# Fitting a nanobody to an aromatic pocket on a peptidylprolyl isomerase

The site on this peptidylprolyl isomerase from Hypocreales posed a problem of mixed chemistry: an aromatic, hydrophobic pocket bordered by charged side chains and exposed backbone. A binder had to cover the nonpolar surface while accommodating the polar groups around it.

Target sequence: MGVTKTTHTAGNGAQPSNGDTVTIEYTGYLKDPSKPNNKGDKFDSSVGRGDFVVKIGVGQVIKGWDEGVTKMKVGEKATLDISSDYGYGAKGFPGHIPPNSDLIFDVELKNVKK

Starting nanobody (VHH): QVQLQESGGGLVQAGGSLRLSCAKSGRSFIASVYGWFRQAPGKEREFVAAINGYSDTTNYADSVKGRFTILRDKGMNTAYLQMNSLEPEDTAVYYCAARSILRLEPGEFEFWGQGTQVTVSS

A model of the two together, with the target as the first chain:
Amino acid sequence: MGVTKTTHTAGNGAQPSNGDTVTIEYTGYLKDPSKPNNKGDKFDSSVGRGDFVVKIGVGQVIKGWDEGVTKMKVGEKATLDISSDYGYGAKGFPGHIPPNSDLIFDVELKNVKK
Amino acid sequence: QVQLQESGGGLVQAGGSLRLSCAKSGRSFIASVYGWFRQAPGKEREFVAAINGYSDTTNYADSVKGRFTILRDKGMNTAYLQMNSLEPEDTAVYYCAARSILRLEPGEFEFWGQGTQVTVSS
């Protein structure tokens, strides 16, 4: 399992290497196959609140992001379908993400810095 | 760099109310969760309340349930702690904390404020 990336808008800019700092716009959903596009409840979003900035590929975020985002290029918009073991696993995120949650993220890679 | 600044502390009589504010500055951090913690003299820092900035899911320490309410603005740049029915035992330095839910370390907060003193007199 892991992460599956579906590209909606191709990017033509830089692709991140591990350790690079990325700037991402995202919306995260609990995966719910009974809902359109498998998008259940939203649990977080950067839209309207500024962009998320983080070092990628180095274990500072969930594994599905480390593997999915490092395959994107600046300008790309994609959906990441992330199995729970590449997300928050059996622990979840108490109060926010239930145990064993599969996740759907819509993401836009806006910038990469070395 | 992200910075958190608490305000609204002070001296209040038992039974009174205060509202603490926590302002986030810095453009490159998305606060997914705000938390409030407190530390009384000679005691360990303890959890008070937390709020998810998107779902508004809240959690409270048992000692404050029904008296304290954690709130946030829509932009997630400010969190608040409404403290009602204050007791002398609520006297402490109150700390605001924030984190991204995307970070791997559940339960640990990344950024902390300097603290604001709350003193409840009898």

All structures and effects on binding described here came from computation, not experiment. Numbering runs sequentially along each chain, without an antibody scheme. Substitutions always refer to the binder, and each candidate was built from and compared with the best design so far, called the reference.

## The pocket and its rim

The first candidate combined N52Q and L102I. Binder Asn52 had hydrogen-bonded to target His96, while Leu102 in CDR3 sat among the target's Tyr26, Phe52, Trp65 and Phe105. The calculation had no real preference, so the starting design remained the reference. Gln52 touched His96 without the hydrogen bond, and Ile102 kept the aromatic contacts and added target Val61. The pocket apparently accepted either isomer.

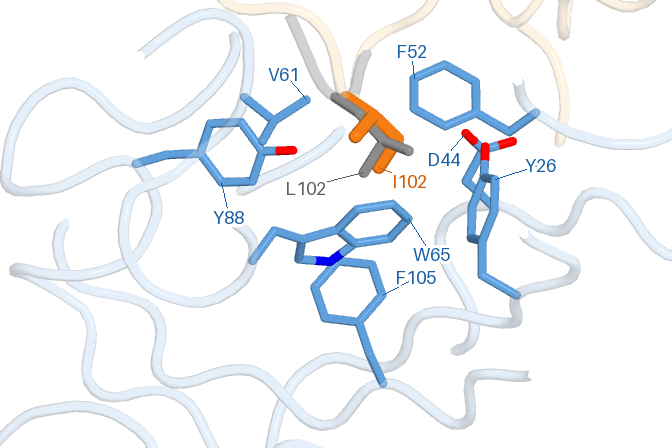
L102I amid target Tyr26, Phe52, Trp65 and Phe105, with the old side chain gray, the new one orange and target residues blue. Here and below, any dashes link polar atoms that lie close in one sampled model; a bond that most other predictions lack is treated as absent in the text.

I30V shortened a CDR1 side chain lying across target Ser46, Arg49, Gly50, Asp51 and Phe52. It was neither favored nor disfavored, and was not kept. Valine lost Arg49 and Gly50, suggesting that those contacts contributed little.

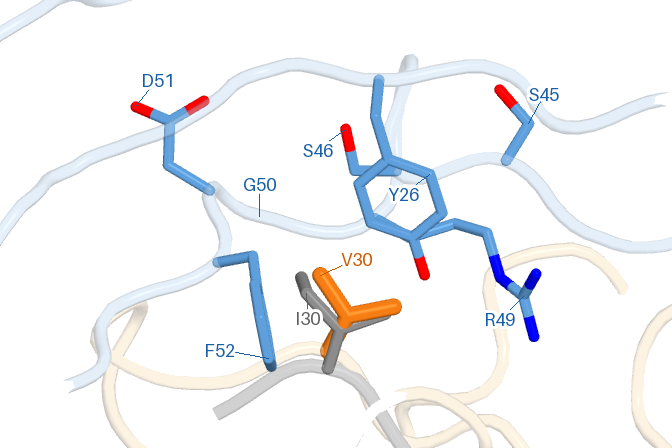
I30V beside target Ser46, Arg49, Gly50, Asp51 and Phe52.

N52M, S100N, R103I and E105R came together. Binder Asn52 had bonded to target His96, Ser100 rested on target Phe52, Arg103 grazed target Val54, Gln60 and Phe93, and Glu105 had no lasting partner. The calculation favored this set, which became the reference.

Met52 lay against His96 without a hydrogen bond, Asn100 hydrogen-bonded to target Tyr26, Ile103 met Phe52, and Arg105 stayed free. Binder Leu102 also gained a backbone hydrogen bond to target Ile62. Added polar pairing and nonpolar contact around the pocket plausibly helped, though no substitution could be credited alone.

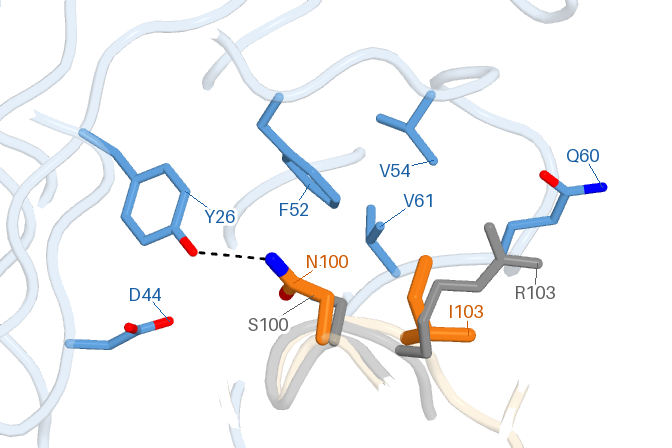
R103I and S100N near target Tyr26, Phe52 and Val54.

## The Tyr88 wall and neighboring loops

R27T was paired with I101G. Binder Arg27 only brushed target Arg49, Gly50 and Asp51, whereas Ile101 nestled against target Phe43, Asp44, Tyr88, Phe93 and Ile97, its backbone hydrogen-bonded to Tyr88. The pair was strongly disfavored and dropped, and no reliable binding arrangement emerged. Removing the side chain from that largely hydrophobic niche was the likelier cause, although R27T was not tested separately.

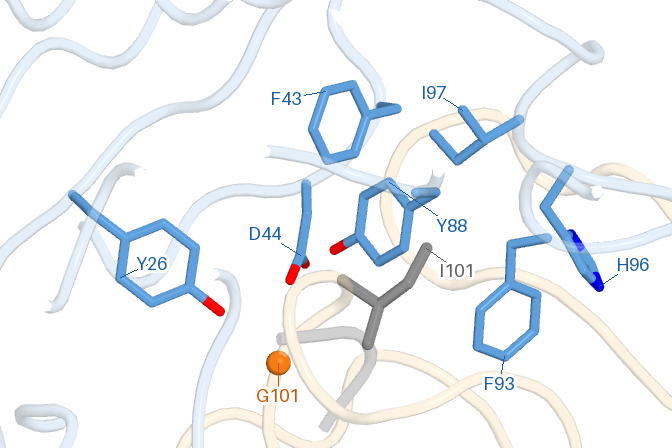
I101G, with the variant laid onto the earlier design's pose, near target Phe43, Tyr88, Phe93 and Ile97.

Another candidate carried S28Y and I101L, changing a serine at the fringe of target Asp51 and Val53 along with the same isoleucine. It came out about level, leaving the reference in place. Tyr28 leaned on Val53, while Leu101 kept the Tyr88 hydrogen bond and contacted target Phe93 and His96. A similarly sized hydrophobe seemed adequate here, even with fewer contacts.

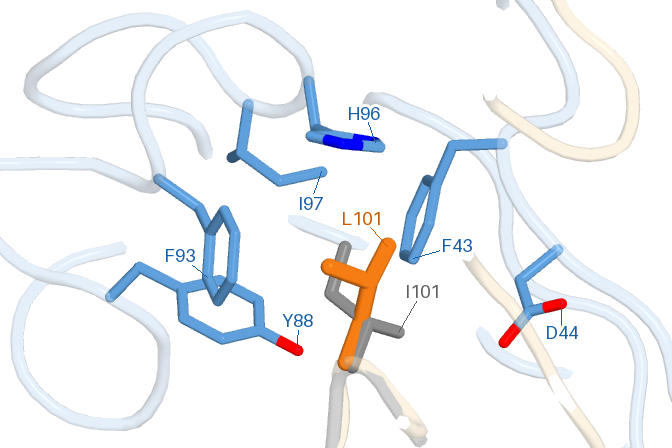
I101L among target Tyr88, Phe93 and His96.

V33I and L104V followed. Binder Val33 had touched target Phe93, and Leu104 lay along target Gln60, Val61 and Ile62, with a backbone-to-backbone hydrogen bond to Gln60. Favored by the calculation, both were carried forward. The new residues kept the same partners, so the contacts did not explain the gain. Possibly β-branched valine suited the backbone pairing, or isoleucine fitted Phe93 more closely.

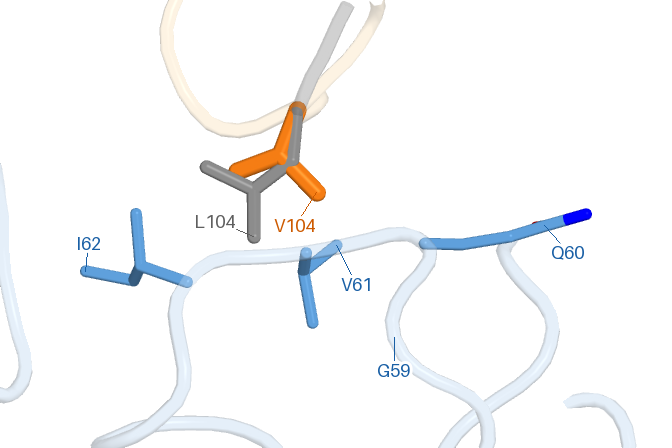
L104V alongside target Gln60, Val61 and Ile62.

S32G, I101V, L102F and V104T were introduced as a group. Binder Ser32 had hydrogen-bonded to target Asp44, Ile101 filled the niche by target Tyr88, Leu102 occupied the aromatic pocket, and Val104 adjoined target Gln60, Val61 and Ile62. The calculation heavily disfavored the group, which was discarded without yielding a dependable complex. Losing a hydroxyl, shrinking one hydrophobe, enlarging another and making a third polar could each have contributed.

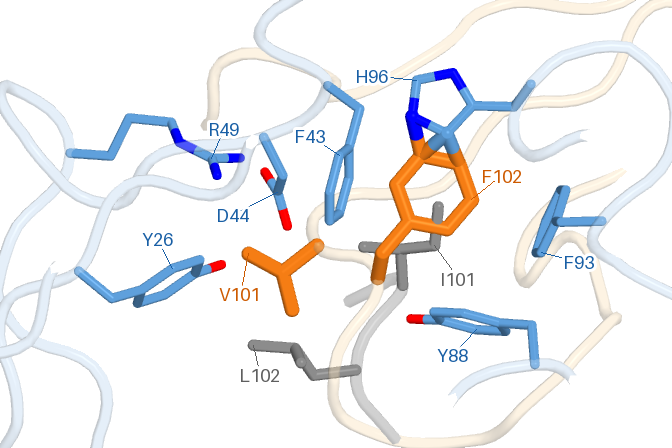
L102F and I101V with target Tyr26, Phe43, Tyr88 and Phe93.

## The outer edges in CDR1 and CDR2

T57S removed a methyl group from a CDR2 residue that just reached target Gly95. The calculation was indifferent, and threonine stayed. Serine skimmed Gly95 and target His96, probably too lightly to matter.

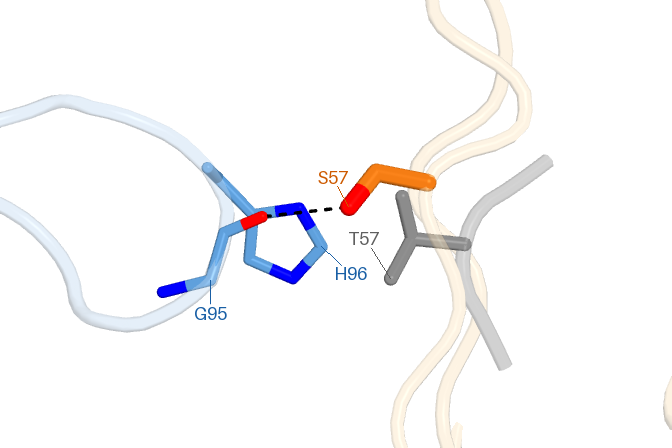
T57S near target Gly95 and His96.

In the reference, binder Ser28 now touched target Val53 and formed a backbone-to-backbone hydrogen bond with it. S28G was favored and adopted. Glycine kept the bond but lost the other contact, and binder Ile30 lost target Gly50. Those changes offered no explanation. Glycine's backbone freedom may have eased the pairing, but simple crowding seemed unlikely, since tyrosine had been tolerated.

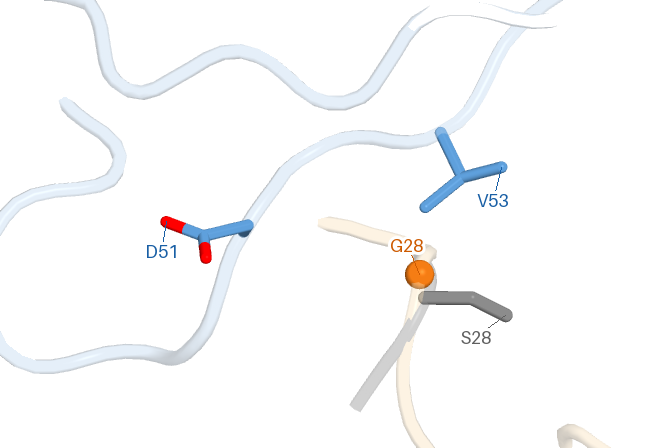
S28G next to target Asp51 and Val53.

## The CDR3 tip and the Lys42–Ser45 stretch

I101N placed an amide where isoleucine contacted target Phe43, Asp44, Tyr88, Phe93, His96 and Ile97. This single substitution was strongly disfavored and set aside, with no trustworthy placement of the binder. Asparagine is not much smaller, but is costly to strip of water without hydrogen-bond partners. Together with leucine's tolerance, this pointed to a need for nonpolar bulk.

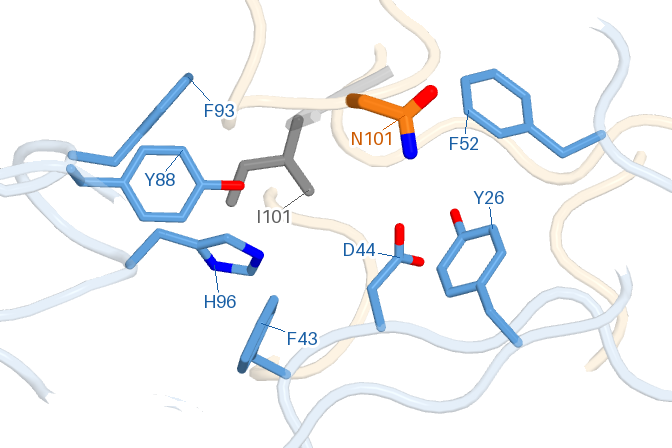
I101N, with the variant laid onto the earlier design's pose, among target Phe43, Tyr88, Phe93 and His96.

F29W, G53A, Y54W and L102Y each added bulk. Binder Phe29 had grazed target Asp51, Gly53 had no consistent contact, Tyr54 covered target Lys42 through Ser45, and Leu102 sat in the pocket. The calculation disfavored them by a wide margin, leaving the binding mode uncertain and the reference unchanged. As with L102F, a ring may have overfilled the pocket, but neither aromatic was tried alone.

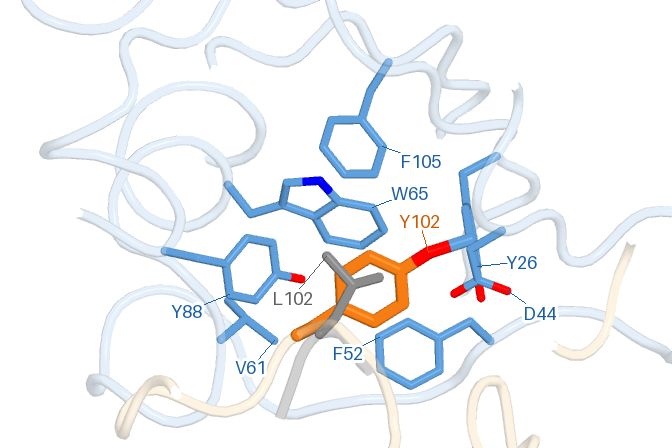
L102Y with target Tyr26, Phe52, Trp65 and Phe105.

A31V, G53R and I103R made up the next candidate. The backbone of binder Ala31 bonded to target Arg49, Gly53 was unengaged, and Ile103 lightly touched target Phe52, Val54, Gln60 and Val61. This combination was disfavored and not retained.

Val31 preserved the bond, and Arg103 contacted Phe52 and Val54. Arg53 hydrogen-bonded to the backbone of target Ser45 but pressed against Arg49, which lost its contact with binder framework residue Met76. Repulsion between those neighboring positive charges was a plausible, though unisolated, cause.

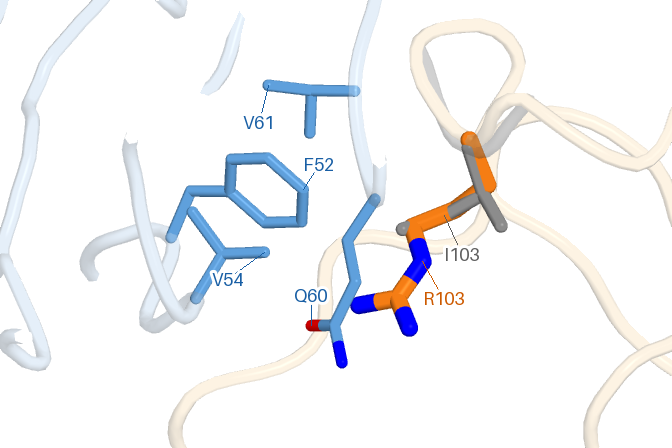
I103R near target Phe52, Val54, Gln60 and Val61.

Y54I replaced the binder's ring over target Lys42, Phe43, Asp44 and Ser45. It made no appreciable difference to the calculation and was not adopted. Isoleucine lost only Ser45, suggesting that an aromatic was unnecessary here.

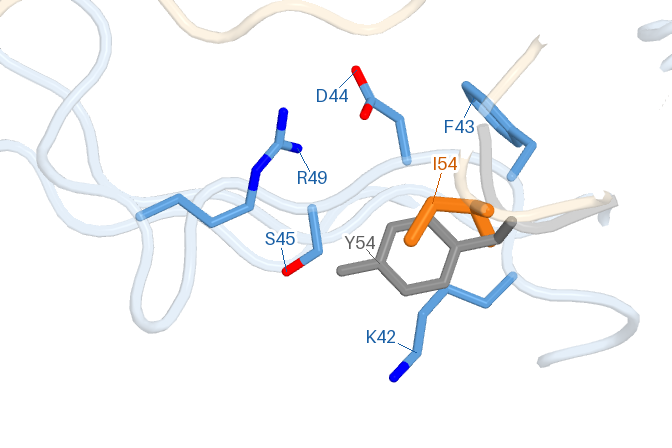
Y54I against target Lys42, Phe43, Asp44 and Ser45.

Y54V changed that same tyrosine, alongside F109Y and E110Q at CDR3 positions with no persistent target contact. The calculation favored the trio, making it the reference. Binder Val54 retained target Lys42, Phe43 and Asp44, just as isoleucine had, while Tyr109 and Gln110 remained unengaged. The source of the gain was not evident from the contacts.

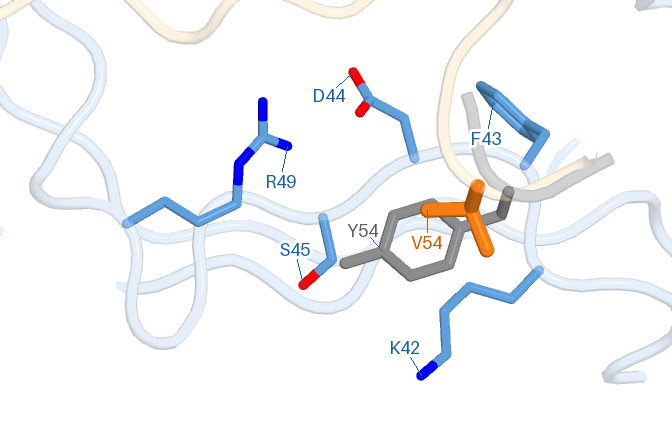
Y54V over target Lys42, Phe43, Asp44 and Ser45.

## Backbone pairings, the pocket floor and the CDR3 flank

G28I and V104Y altered residues whose backbones paired with target Val53 and Gln60, respectively; Val104 also lay against target Gln60, Val61 and Ile62. The candidate was disfavored, so the reference stood. Ile28 lost the Val53 bond and only skimmed target Arg49, Gly50 and Asp51. Tyr104 kept its bond and the Val61 and Ile62 contacts. The broken CDR1 pairing looked the likelier culprit, though tyrosine could have contributed.

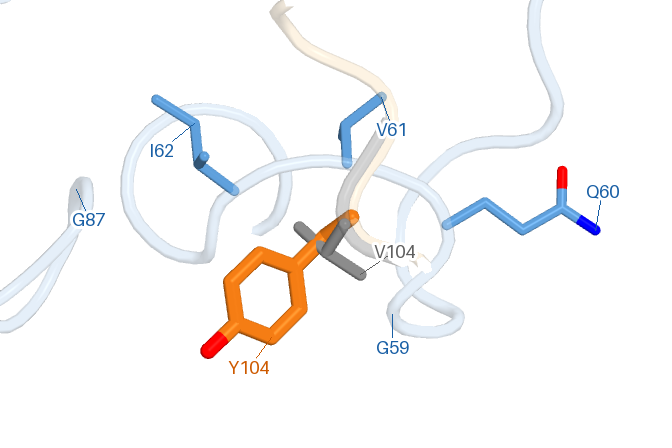
V104Y beside target Gln60, Val61 and Ile62.

L102E introduced a carboxylate where leucine met target Tyr26, Phe52, Ile62, Trp65 and Phe105. It was sharply disfavored and rejected, and the calculation settled on no credible complex. Burying a charge among these largely nonpolar side chains probably carried a large desolvation cost.

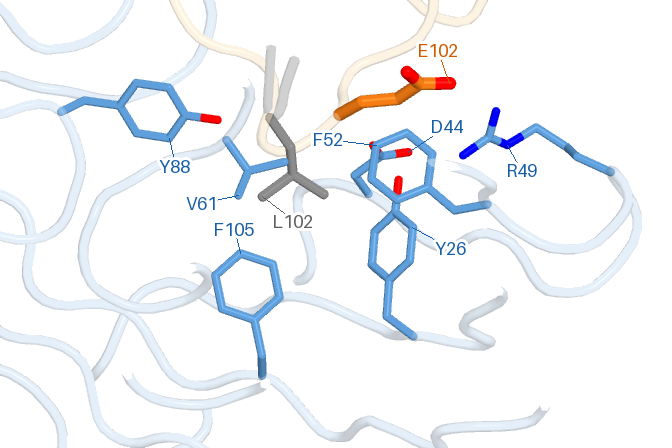
L102E with target Tyr26, Phe52, Val61 and Phe105.

P106D and E108G changed CDR3 residues that had no stable contact with the target. The calculation favored them, and both were kept. Neither new residue engaged the target, but binder Arg105 now hydrogen-bonded to the backbone of target Val58 and paired its own backbone with target Gln60. Binder Val104 traded its packing against Gln60 for target Tyr88. Removing proline and adding glycine may have let the loop settle closer.

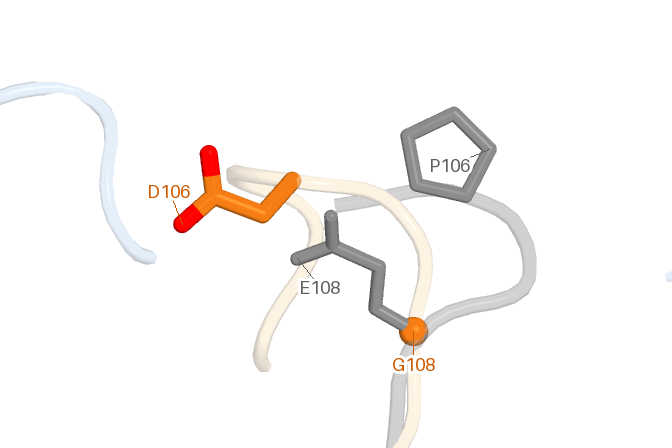
P106D and E108G, with the old binder laid onto the new pose and no target residue close enough to be drawn.

## What the target wants from a binder

That candidate was the best overall, strongly favored over the start and with a confidently predicted interface.

Final nanobody: QVQLQESGGGLVQAGGSLRLSCAKSGRGFIASIYGWFRQAPGKEREFVAAIMGVSDTTNYADSVKGRFTILRDKGMNTAYLQMNSLEPEDTAVYYCAARNILIVRDGGYQFWGQGTQVTVSS

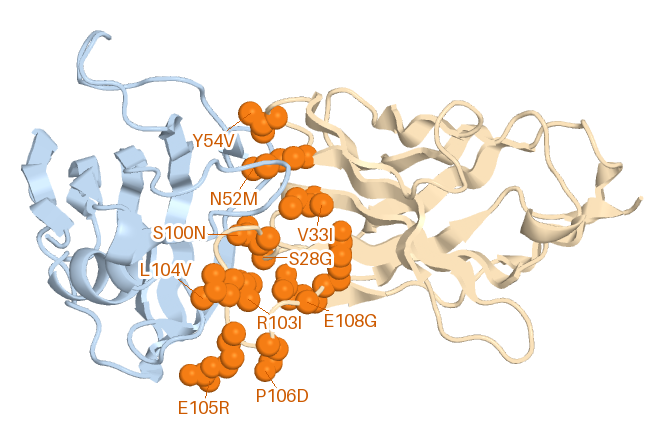
The whole final complex, with the target pale blue, the binder pale orange and side chains that differ from the start shown as orange spheres.

The predictions favored an aliphatic core at binder positions 101 and 102: isoleucine or leucine against target Tyr88 and Phe93, and leucine or isoleucine in the pocket of target Tyr26, Phe52, Trp65 and Phe105.

Around that core, the favored design held hydrogen bonds from binder Asn100 to target Tyr26, Ser32 to target Asp44 and Ala31 to target Arg49. It paired the backbone of Gly28 with target Val53, Leu102 with target Ile62, and Val104 and Arg105 with target Gln60. Nonpolar side chains at binder positions 30, 33, 52, 54 and 103 covered the rim, and a potentially more flexible CDR3 flank was favored as well.

The clearest things to avoid were a polar amide at binder position 101 and a negative charge at 102. With less certainty, because they came in combinations, the predictions also argued against shrinking 101, putting a ring at 102, breaking the backbone pairing at 28, and placing a positive charge beside target Arg49.